Researcher: The target is an Immunity protein 35 domain-containing protein from an unclassified Microbacterium.

Target sequence: MHMHEHRLDTPALDLAKEVASSLRRYFGDRVTALAISNVIDDRNHVEFSVLFEAYSFFPVIFNYDRGFFGFGIVYGDRAVGVEPLGGHWASFGEFGRVLEQLDEELRLRIPDKYLDAKGWVGRSGH

Starting binder sequence: NKKTYVYIVFDGVYVFGTPDASEDEREKTRKEMEKYYDNRVERLKENVEELEELAEEYEDDEEFVKVLRELIKVKKIKLKKYEKKLKK

Predicted starting complex, target first:
């Protein structure tokens, strides 16, 4: 009996995997606990979330809904928006720039002493 | 009627959904998730230890220690939550 390794026939899950891969590629070991959830893939409604922990410091959520996306820092059962707060996904060639801006905003909320102690002081986008 | 997705783990990423998956796919996903969360629990324990050591190192910096103590608290709560999920 052969196990099927994955289901690849939906745009929502494919987009979510692309987002997760982009986060892993940009942040490397600075993001962990990546999870995809809330996947909706209807004819006119593509929605998903990607949850992750940044810098072992706080959880962050990426939300995508009908072509618009944003990031938030998770506090318990709610999230507070983080710059960049939103954008249109159709600007795919700029997502690397979005992640640079996200990284800048995350680092502003993390003590430099902590980043130094963890060995994560340095250039963004390793 | 929205589409639902099977539980899939790829490259360490956990996927939630209301699956219409075969029994074999569900079992594989469950095993991958258990391995992933076991590793997460282990990392959280190490992270808490590292943060406690850091709080001792910087004990004279009251504001930094407050940040570290709050972070330790949050991670211990998460650790308990994950440990509970791994038990049935």
């Amino acid at each position: 009996m052969h196990m099927h390794e994955h289901r690849l026939d939906t745009p929502a899950l494919d987009l979510a995997k692309e987002v997760a891969s982009s986060l892993r590629r940009y942040f490397g070991d600075r993001v962990t606990a990546l999870a995809i959830s809330n996947v909706i893939d209807d004819r006119n409604h593509v929605e998903f979330s990607v949850l992750f922990e940044a810098y072992s410091f706080f959880p962050v959520i990426f939300n995508y809904d009908r072509g618009f996306f944003g990031f938030g820092i998770v506090y318990g059962d709610r999230a507070v928006g983080v710059e960049p707060l939103g954008g249109h996904w159709a600007s795919f060639g700029e997502f690397g720039r979005v992640l640079e801006q996200l990284d800048e905003e995350l680092r502003l909320r993390i003590p430099d002493k902590y980043l130094d102690a963890k060995g994560w002081v340095g250039r963004s986008g390793h | 009627n929205k589409k639902t997705y099977v539980y899939i783990v790829f490259d360490g990423v956990y996927v939630f959904g209301t699956p219409d998956a075969s029994e074999d796919e569900r079992e594989k996903t469950r095993k991958e998730m258990e391995k992933y969360y076991d590793n997460r629990v282990e990392r959280l324990k190490e992270n808490v230890e590292e943060l406690e050591e850091l709080a001792e190192e910087y004990e004279d910096d009251e504001e930094f220690v407050k940040v570290l103590r709050e972070l330790i608290k949050v991670k211990k709560i998460k650790l308990k939550k994950y440990e509970k999920k791994l038990k049935k």

All structures and binding effects here are computational predictions, not experimental findings.

In the binder's first helix, Glu50 forms a salt bridge with the target's Lys118; in its second, Leu68 grazes the target's Tyr114. Do Glu50 to Arg and Leu68 to Ile undermine what the starting design does well?

Modeller: Yes, predicted binding is far worse, with no reliable placement on the target. Arginine puts a positive charge near the target's Lys118, probably turning attraction into repulsion, though the isoleucine may contribute.

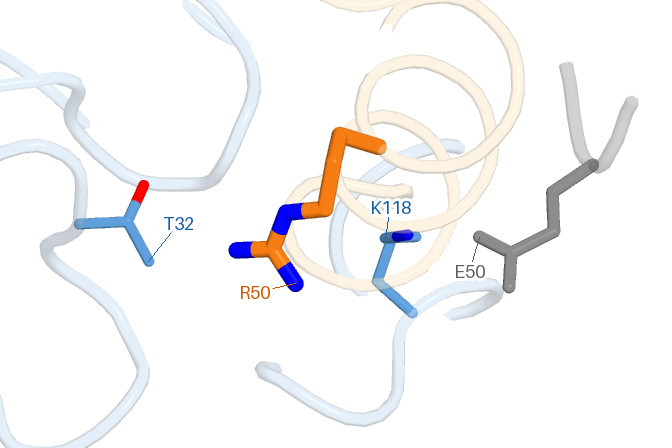
Glu50 to Arg, overlaid on the earlier pose near the target's Thr32 and Lys118, with the old side chain gray, the new one orange and target residues blue. The close-ups each come from a single predicted structure, whose polar contacts are dashed; the text goes by what most predictions agree on, which may be fewer bonds.

Researcher: Arg40, in the first helix, rests against the target's Ala33, and Phe64, in the second, against its Pro111, Lys113 and Tyr114. Do Arg40 to Lys and Phe64 to Thr improve or worsen binding?

Modeller: They worsen predicted binding, and the pose becomes uncertain. Lysine keeps the charge, so I suspect the small, polar threonine, which cannot cover the same surface as a ring.

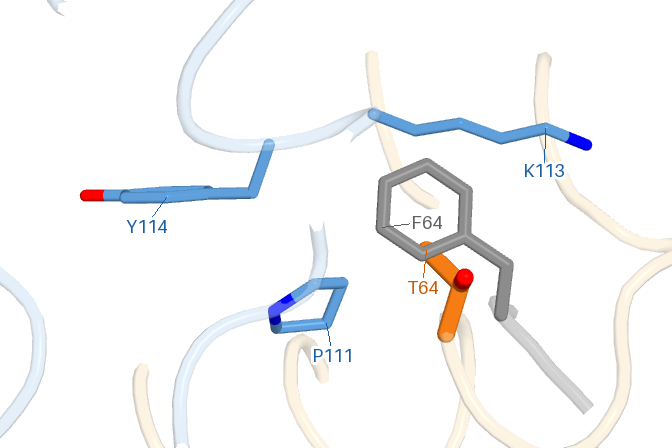
Phe64 to Thr, overlaid on the earlier pose by the target's Pro111, Lys113 and Tyr114.

Researcher: Tyr5, in the first strand, brushes the target's Val39. Phe16, in the second, makes a backbone hydrogen bond with the target's Ile36. Do Tyr5 to Val and Phe16 to Leu improve complementarity?

Modeller: No, predicted binding is essentially unchanged. Val5 skims the target's Asn38 and Leu16 has no lasting contact, so neither ring seems essential. The starting design stays.

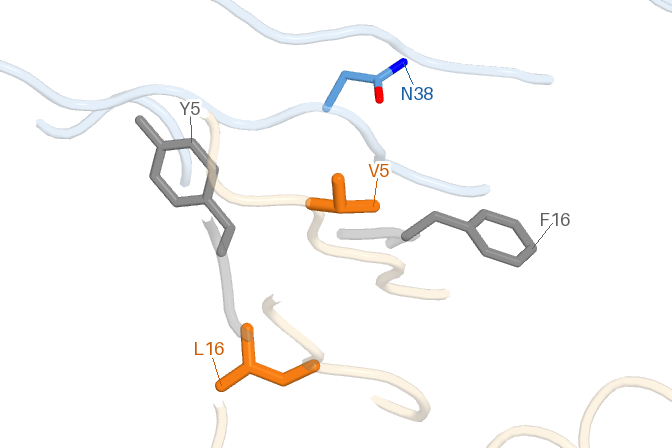
Tyr5 to Val and Phe16 to Leu near the target's Asn38, with the old binder overlaid on the new pose.

Researcher: Asn1, at the binder's tip, has no regular contact with the target. Is Asn1 to Thr stronger or weaker?

Modeller: Neither; the two are predicted to be about equal. Threonine doesn't engage the target either, and isn't kept.

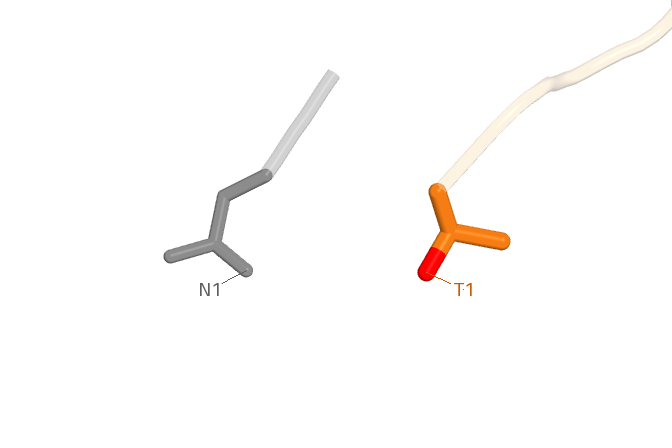
Asn1 to Thr, with the old binder overlaid on the new pose and no target residue nearby.

Researcher: Val13, in the second strand, lies against the target's Leu34 and Ile36, while Phe64 covers its Pro111, Lys113 and Tyr114. Does Val13 to Met with Phe64 to Ser outperform the best design so far?

Modeller: No, it underperforms badly in the predictions, without a dependable pose. Methionine may be too long for valine's place, and serine gives up the ring's nonpolar surface. Either could be responsible.

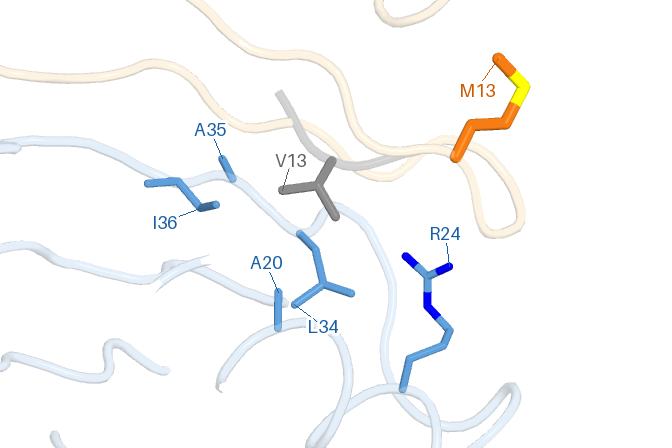
Val13 to Met, overlaid on the earlier pose near the target's Ala20, Leu34 and Ile36.

Researcher: Leu54, in the first helix, touches the target's Ala117. Assume Leu54 to Arg were introduced. Is binding predicted to drop?

Modeller: Yes, it is predicted to drop sharply, and no convincing pose remains. This substitution comes alone, so the loss is its own. A long, charged side chain probably suits neither that small nonpolar contact nor the target's neighboring lysines.

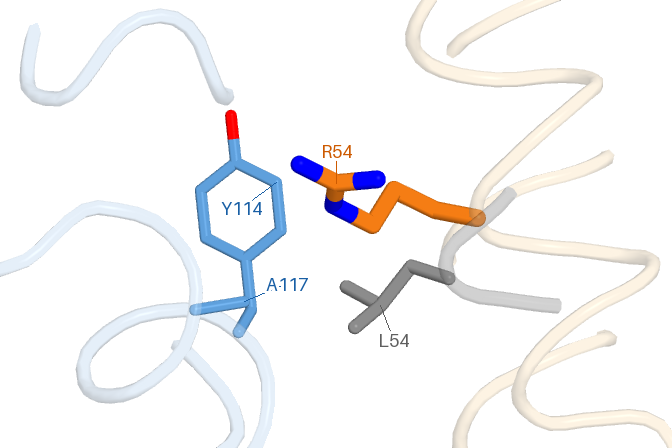
Leu54 to Arg beside the target's Tyr114 and Ala117.

Researcher: Lys3, near the binder's tip, just reaches the target's Val39, and Phe64 sits on its Pro111, Lys113 and Tyr114. Do Lys3 to Phe and Phe64 to Trp undermine the best design so far?

Modeller: Yes, predicted binding is worse and the placement is unreliable. Tryptophan is aromatic too, but its bulk may fit less well. I can't separate that from the change at position 3.

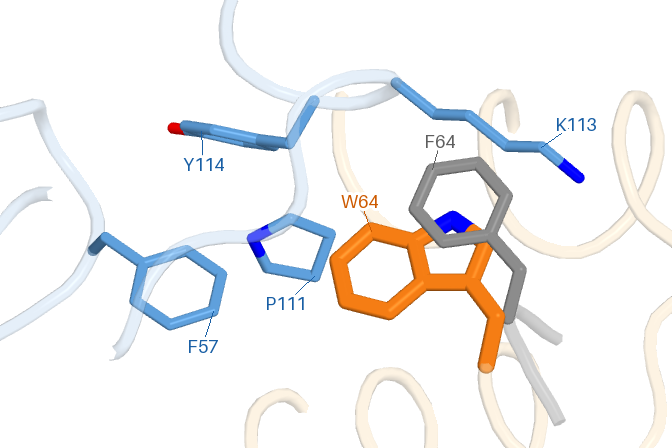
Phe64 to Trp among the target's Phe57, Pro111, Lys113 and Tyr114.

Researcher: Lys75, in the second helix, forms a salt bridge with the target's Glu53 and a hydrogen bond to its Ser56 backbone. Does Lys75 to Gln, together with Glu50 to Arg opposite the target's Lys118, improve or worsen binding?

Modeller: It worsens predicted binding, leaving the pose in doubt. The pair removes the charge matches at both positions, a plausible cause.

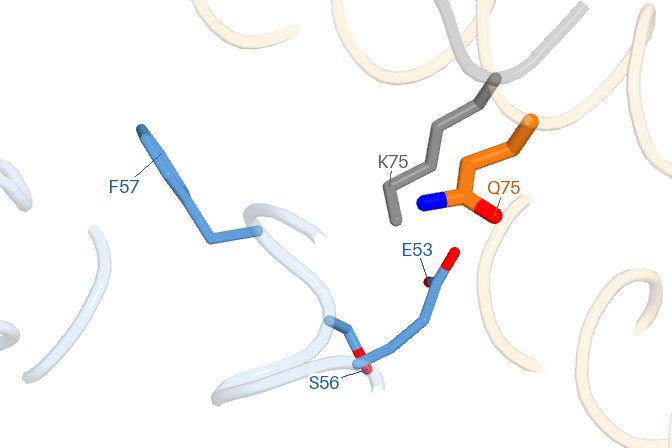
Lys75 to Gln near the target's Glu53, Ser56 and Phe57.

Researcher: Along the first helix, Leu51 meets the target's Tyr114 and Leu54 its Ala117. Do Leu51 to Ala and Leu54 to Gln improve complementarity?

Modeller: No, predicted binding worsens greatly, with no trustworthy pose. Alanine is short and glutamine polar, so together they probably strip away the packing against this target helix.

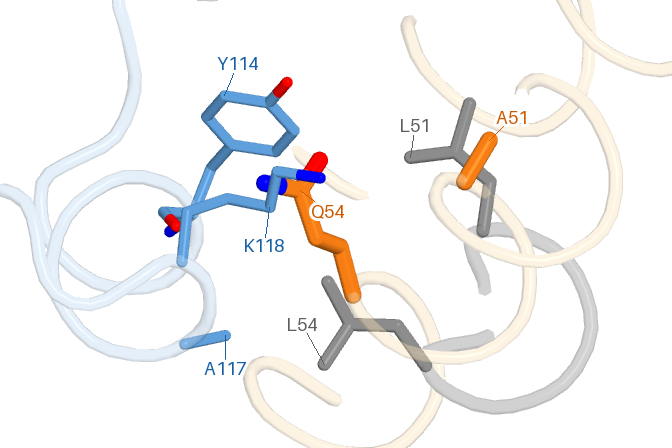
Leu51 to Ala and Leu54 to Gln, overlaid on the earlier pose by the target's Tyr114, Ala117 and Lys118.

Researcher: Take the same Leu51, against the target's Tyr114. Is Leu51 to Asp stronger or weaker?

Modeller: Stronger, by prediction, and it becomes the best design so far. Asp51 still lies against the target's Tyr114, but adds a hydrogen bond to it and a salt bridge with its Lys118. The carboxylate apparently satisfies polar groups that leucine could not. The binder's Leu54 and Leu68 now pack against that tyrosine too, while Lys75 loses its salt bridge with the target's Glu53 and gains a hydrogen bond to its Ser56.

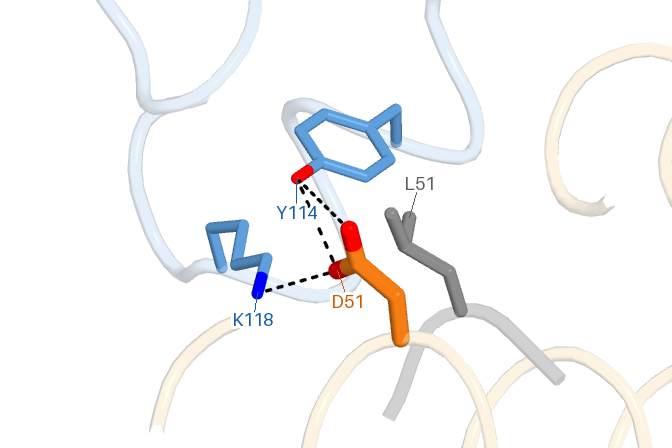
Leu51 to Asp beside the target's Tyr114 and Lys118.

Researcher: Ala21, in a binder loop, has no consistent contact, and Phe64 still covers the target's Pro111, Lys113 and Tyr114. Does Ala21 to Leu with Phe64 to His outperform the Asp51 design?

Modeller: No, it is predicted to fall far short, and no clear pose emerges. Histidine's smaller, more polar ring is the likelier cause, since position 21 wasn't engaging the target.

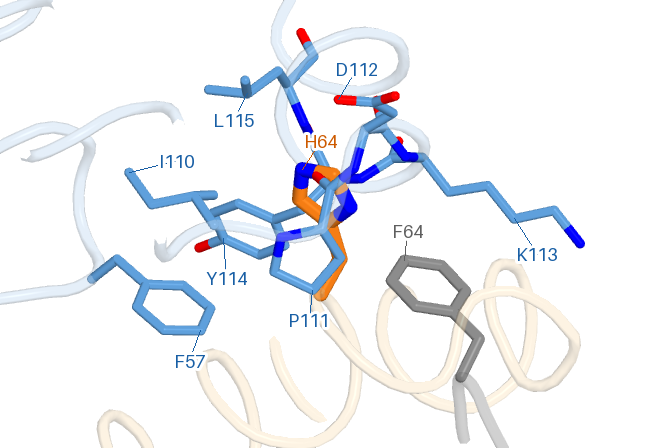
Phe64 to His, overlaid on the earlier pose near the target's Phe57, Pro111, Lys113 and Tyr114.

Researcher: Ser22, in that loop, has no lasting contact. Lys75 now hydrogen-bonds to the target's Ser56 and Tyr114. With Ser22 to Gln and Lys75 to Asn, is binding predicted to drop?

Modeller: Yes, it is predicted to drop. Neither new residue holds on to the target, and asparagine is probably too short to reach lysine's partners.

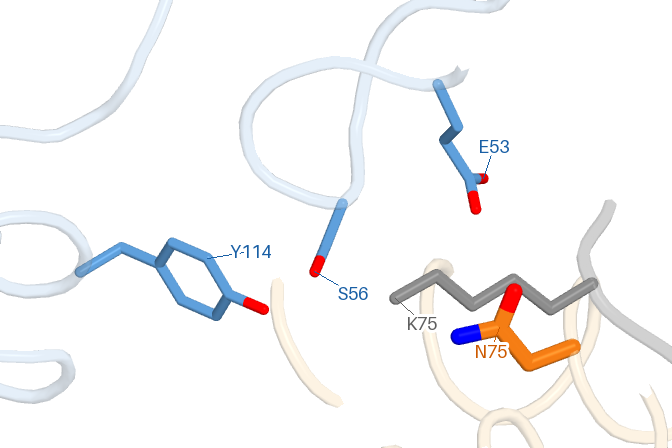
Lys75 to Asn near the target's Glu53, Ser56 and Tyr114.

Researcher: Asn1 still has no stable contact. Does Asn1 to Ser undermine the best design so far?

Modeller: No, it keeps pace in the predictions, but isn't carried forward. Serine stays free of the target as well. The binder's Phe16 picks up packing against the target's Ile36, without evident benefit.

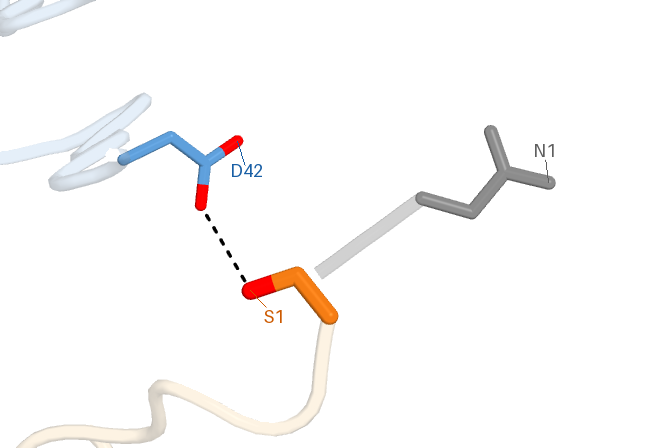
Asn1 to Ser near the target's Asp42, with the old binder overlaid on the new pose.

Researcher: In the Asp51 design, Tyr14 in the second strand has no persistent contact, while Arg40 touches the target's Ala33 and pairs with its Glu53. Do Tyr14 to Phe and Arg40 to Gln improve or worsen binding?

Modeller: They improve predicted binding, and both are kept. The pose shifts, and Phe14 makes backbone hydrogen bonds with the target's Leu34 and Ile36, restoring the starting design's strand pairing there. Gln40 still touches the target's Ala33. The binder's Arg43 takes over the Glu53 salt bridge and meets the target's Thr32, and its Asn47 hydrogen-bonds to the target's Ser56. Better seating may explain the gain, but neither substitution can be credited alone.

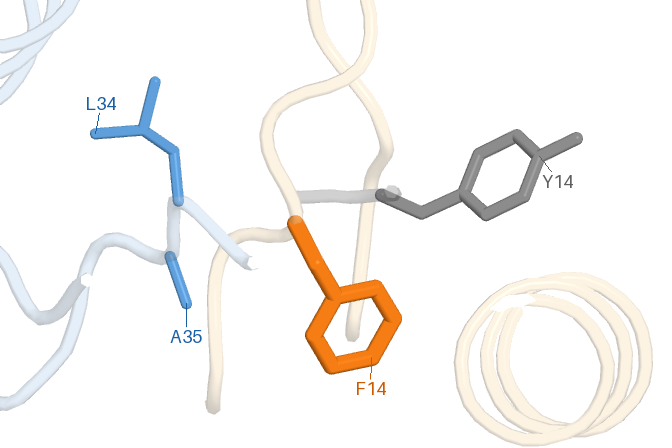
Tyr14 to Phe beside the target's Leu34 and Ala35.

Researcher: Phe16 now lies on the target's Ala35 and Ser37, with a backbone hydrogen bond to its Ile36. Glu25, in the first helix, has no regular contact. Do Phe16 to Trp and Glu25 to Ala improve complementarity?

Modeller: No, predicted binding stays about the same, so neither is kept. Trp16 retains the backbone bond and the contact with the target's Ser37, while the binder's Phe14 now touches the target's Ala35. Ala25 contacts nothing consistently. The larger ring seems to offer little.

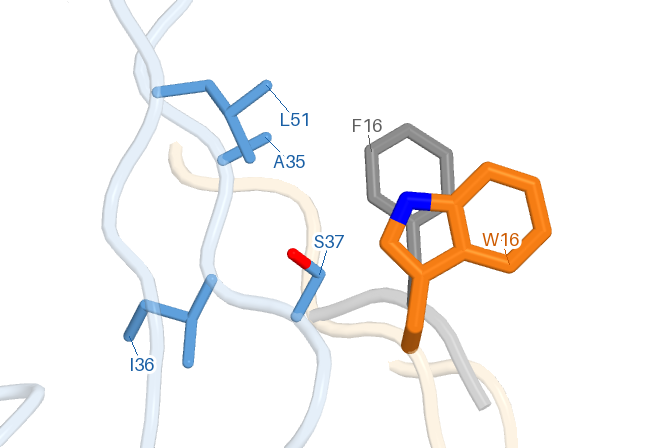
Phe16 to Trp near the target's Ala35, Ile36, Ser37 and Leu51.

Researcher: Val13 now nestles among the target's Ala20, Leu34, Ala35 and Ile36, and Phe64 remains on its Pro111, Lys113 and Tyr114. Is Val13 to Tyr with Phe64 to Trp stronger or weaker?

Modeller: Much weaker, by prediction. Trp64 keeps the same partners, but Tyr13 loses valine's, suggesting it is too large for that spot. The pose shifts, and the binder's Tyr58 loses the target's Lys113 while Lys75 loses a hydrogen bond to its Ser56. Tryptophan may share the blame.

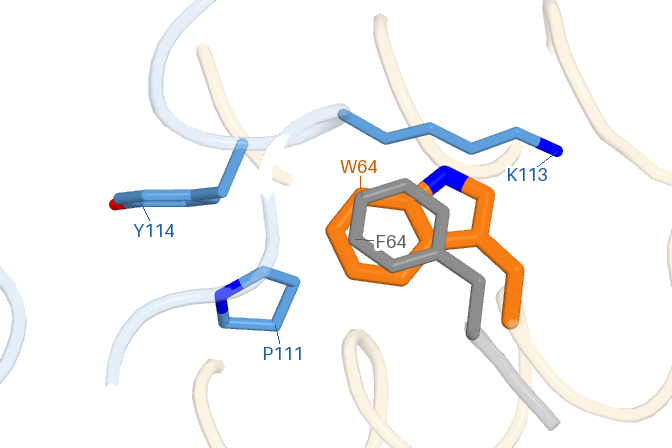
Phe64 to Trp against the target's Pro111, Lys113 and Tyr114.

Researcher: Asp11, in the loop between the strands, has a hydrogen bond involving backbone with the target's Arg24. Lys75 bonds to its Ser56 and Tyr114. Does Asp11 to Ser with Lys75 to Ile outperform the best design so far?

Modeller: No, it underperforms in the predictions. Both positions lose their contacts, and the binder's Asn47 and Asp51 let go of the target's Ser56 and Tyr114, respectively. Isoleucine's side chain cannot hydrogen-bond, which may loosen this polar network, though losing aspartate could also matter.

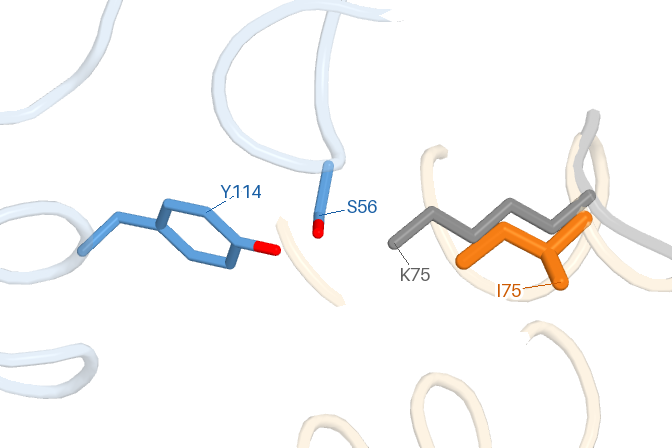
Lys75 to Ile near the target's Ser56 and Tyr114.

Researcher: Tyr5 and Ile8, both in the first strand, currently have no sustained target contact. With Tyr5 to Val and Ile8 to Met, is binding predicted to drop?

Modeller: No, it is predicted to rise, and both are kept. Val5 stays clear of the target, and Met8 only grazes its Lys17. The binder's Val67 gains the target's Pro111, while Gln40, Arg43 and Asn47 lose the target's Ala33, Thr32 and Ser56, respectively. These contacts don't clearly explain the gain.

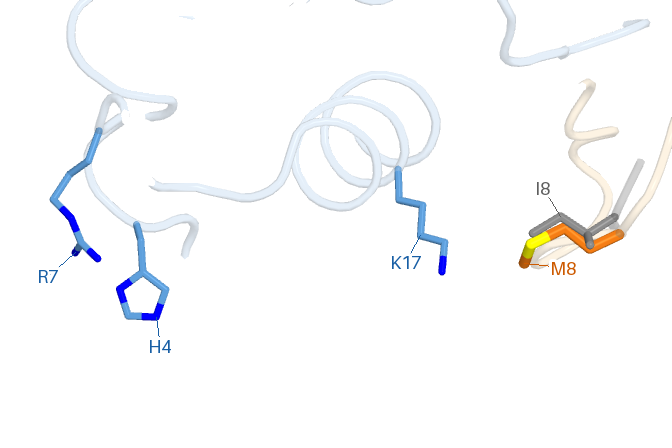
Ile8 to Met near the target's His4, Arg7 and Lys17.

Researcher: Which design is best overall?

Modeller: That one, carrying Tyr5 to Val, Ile8 to Met, Tyr14 to Phe, Arg40 to Gln and Leu51 to Asp. It is predicted to bind far better than the starting design, with a confidently modelled interface.

Final binder sequence: NKKTVVYMVFDGVFVFGTPDASEDEREKTRKEMEKYYDNQVERLKENVEEDEELAEEYEDDEEFVKVLRELIKVKKIKLKKYEKKLKK

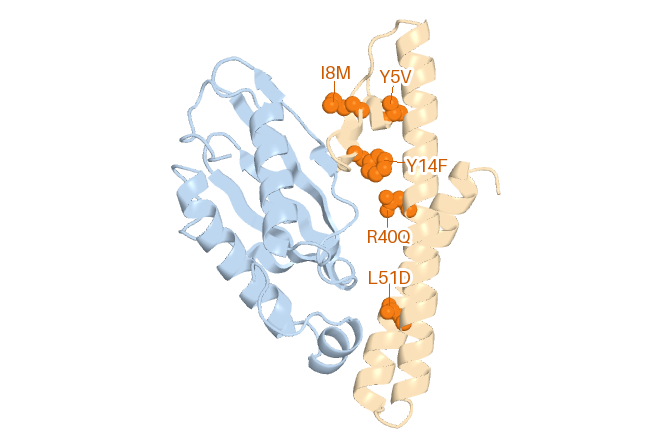
The final complex, with the target pale blue, the binder pale orange and the substituted side chains as orange spheres.

Researcher: What does this target want from a binder?

Modeller: The predictions favor a binder strand that pairs, through the backbone of positions 14 and 16, with the target's Leu34 and Ile36, and has a compact valine at 13. Next to it, the binder's Phe10 meets the target's Lys17, and Asp11 pairs with its Arg24.

On the binder's helices, they favor nonpolar Leu54, Phe64, Val67, Leu68 and Leu71 over the target's patch of Phe57, Pro111, Tyr114 and Ala117. Polar partners surround it: the binder's Glu50 and Asp51 for the target's Lys118, Asp61 for its Lys113, Arg43 and Lys78 for its Glu53, and a long Lys75 reaching its Ser56 and Tyr114.

They argue against arginine at binder positions 50 or 54, larger residues at 13, and replacing Phe64 or Lys75. Of those warnings, only arginine at 54 rests on a lone substitution. Positions 1 and 16 appear tolerant of the side chains tried.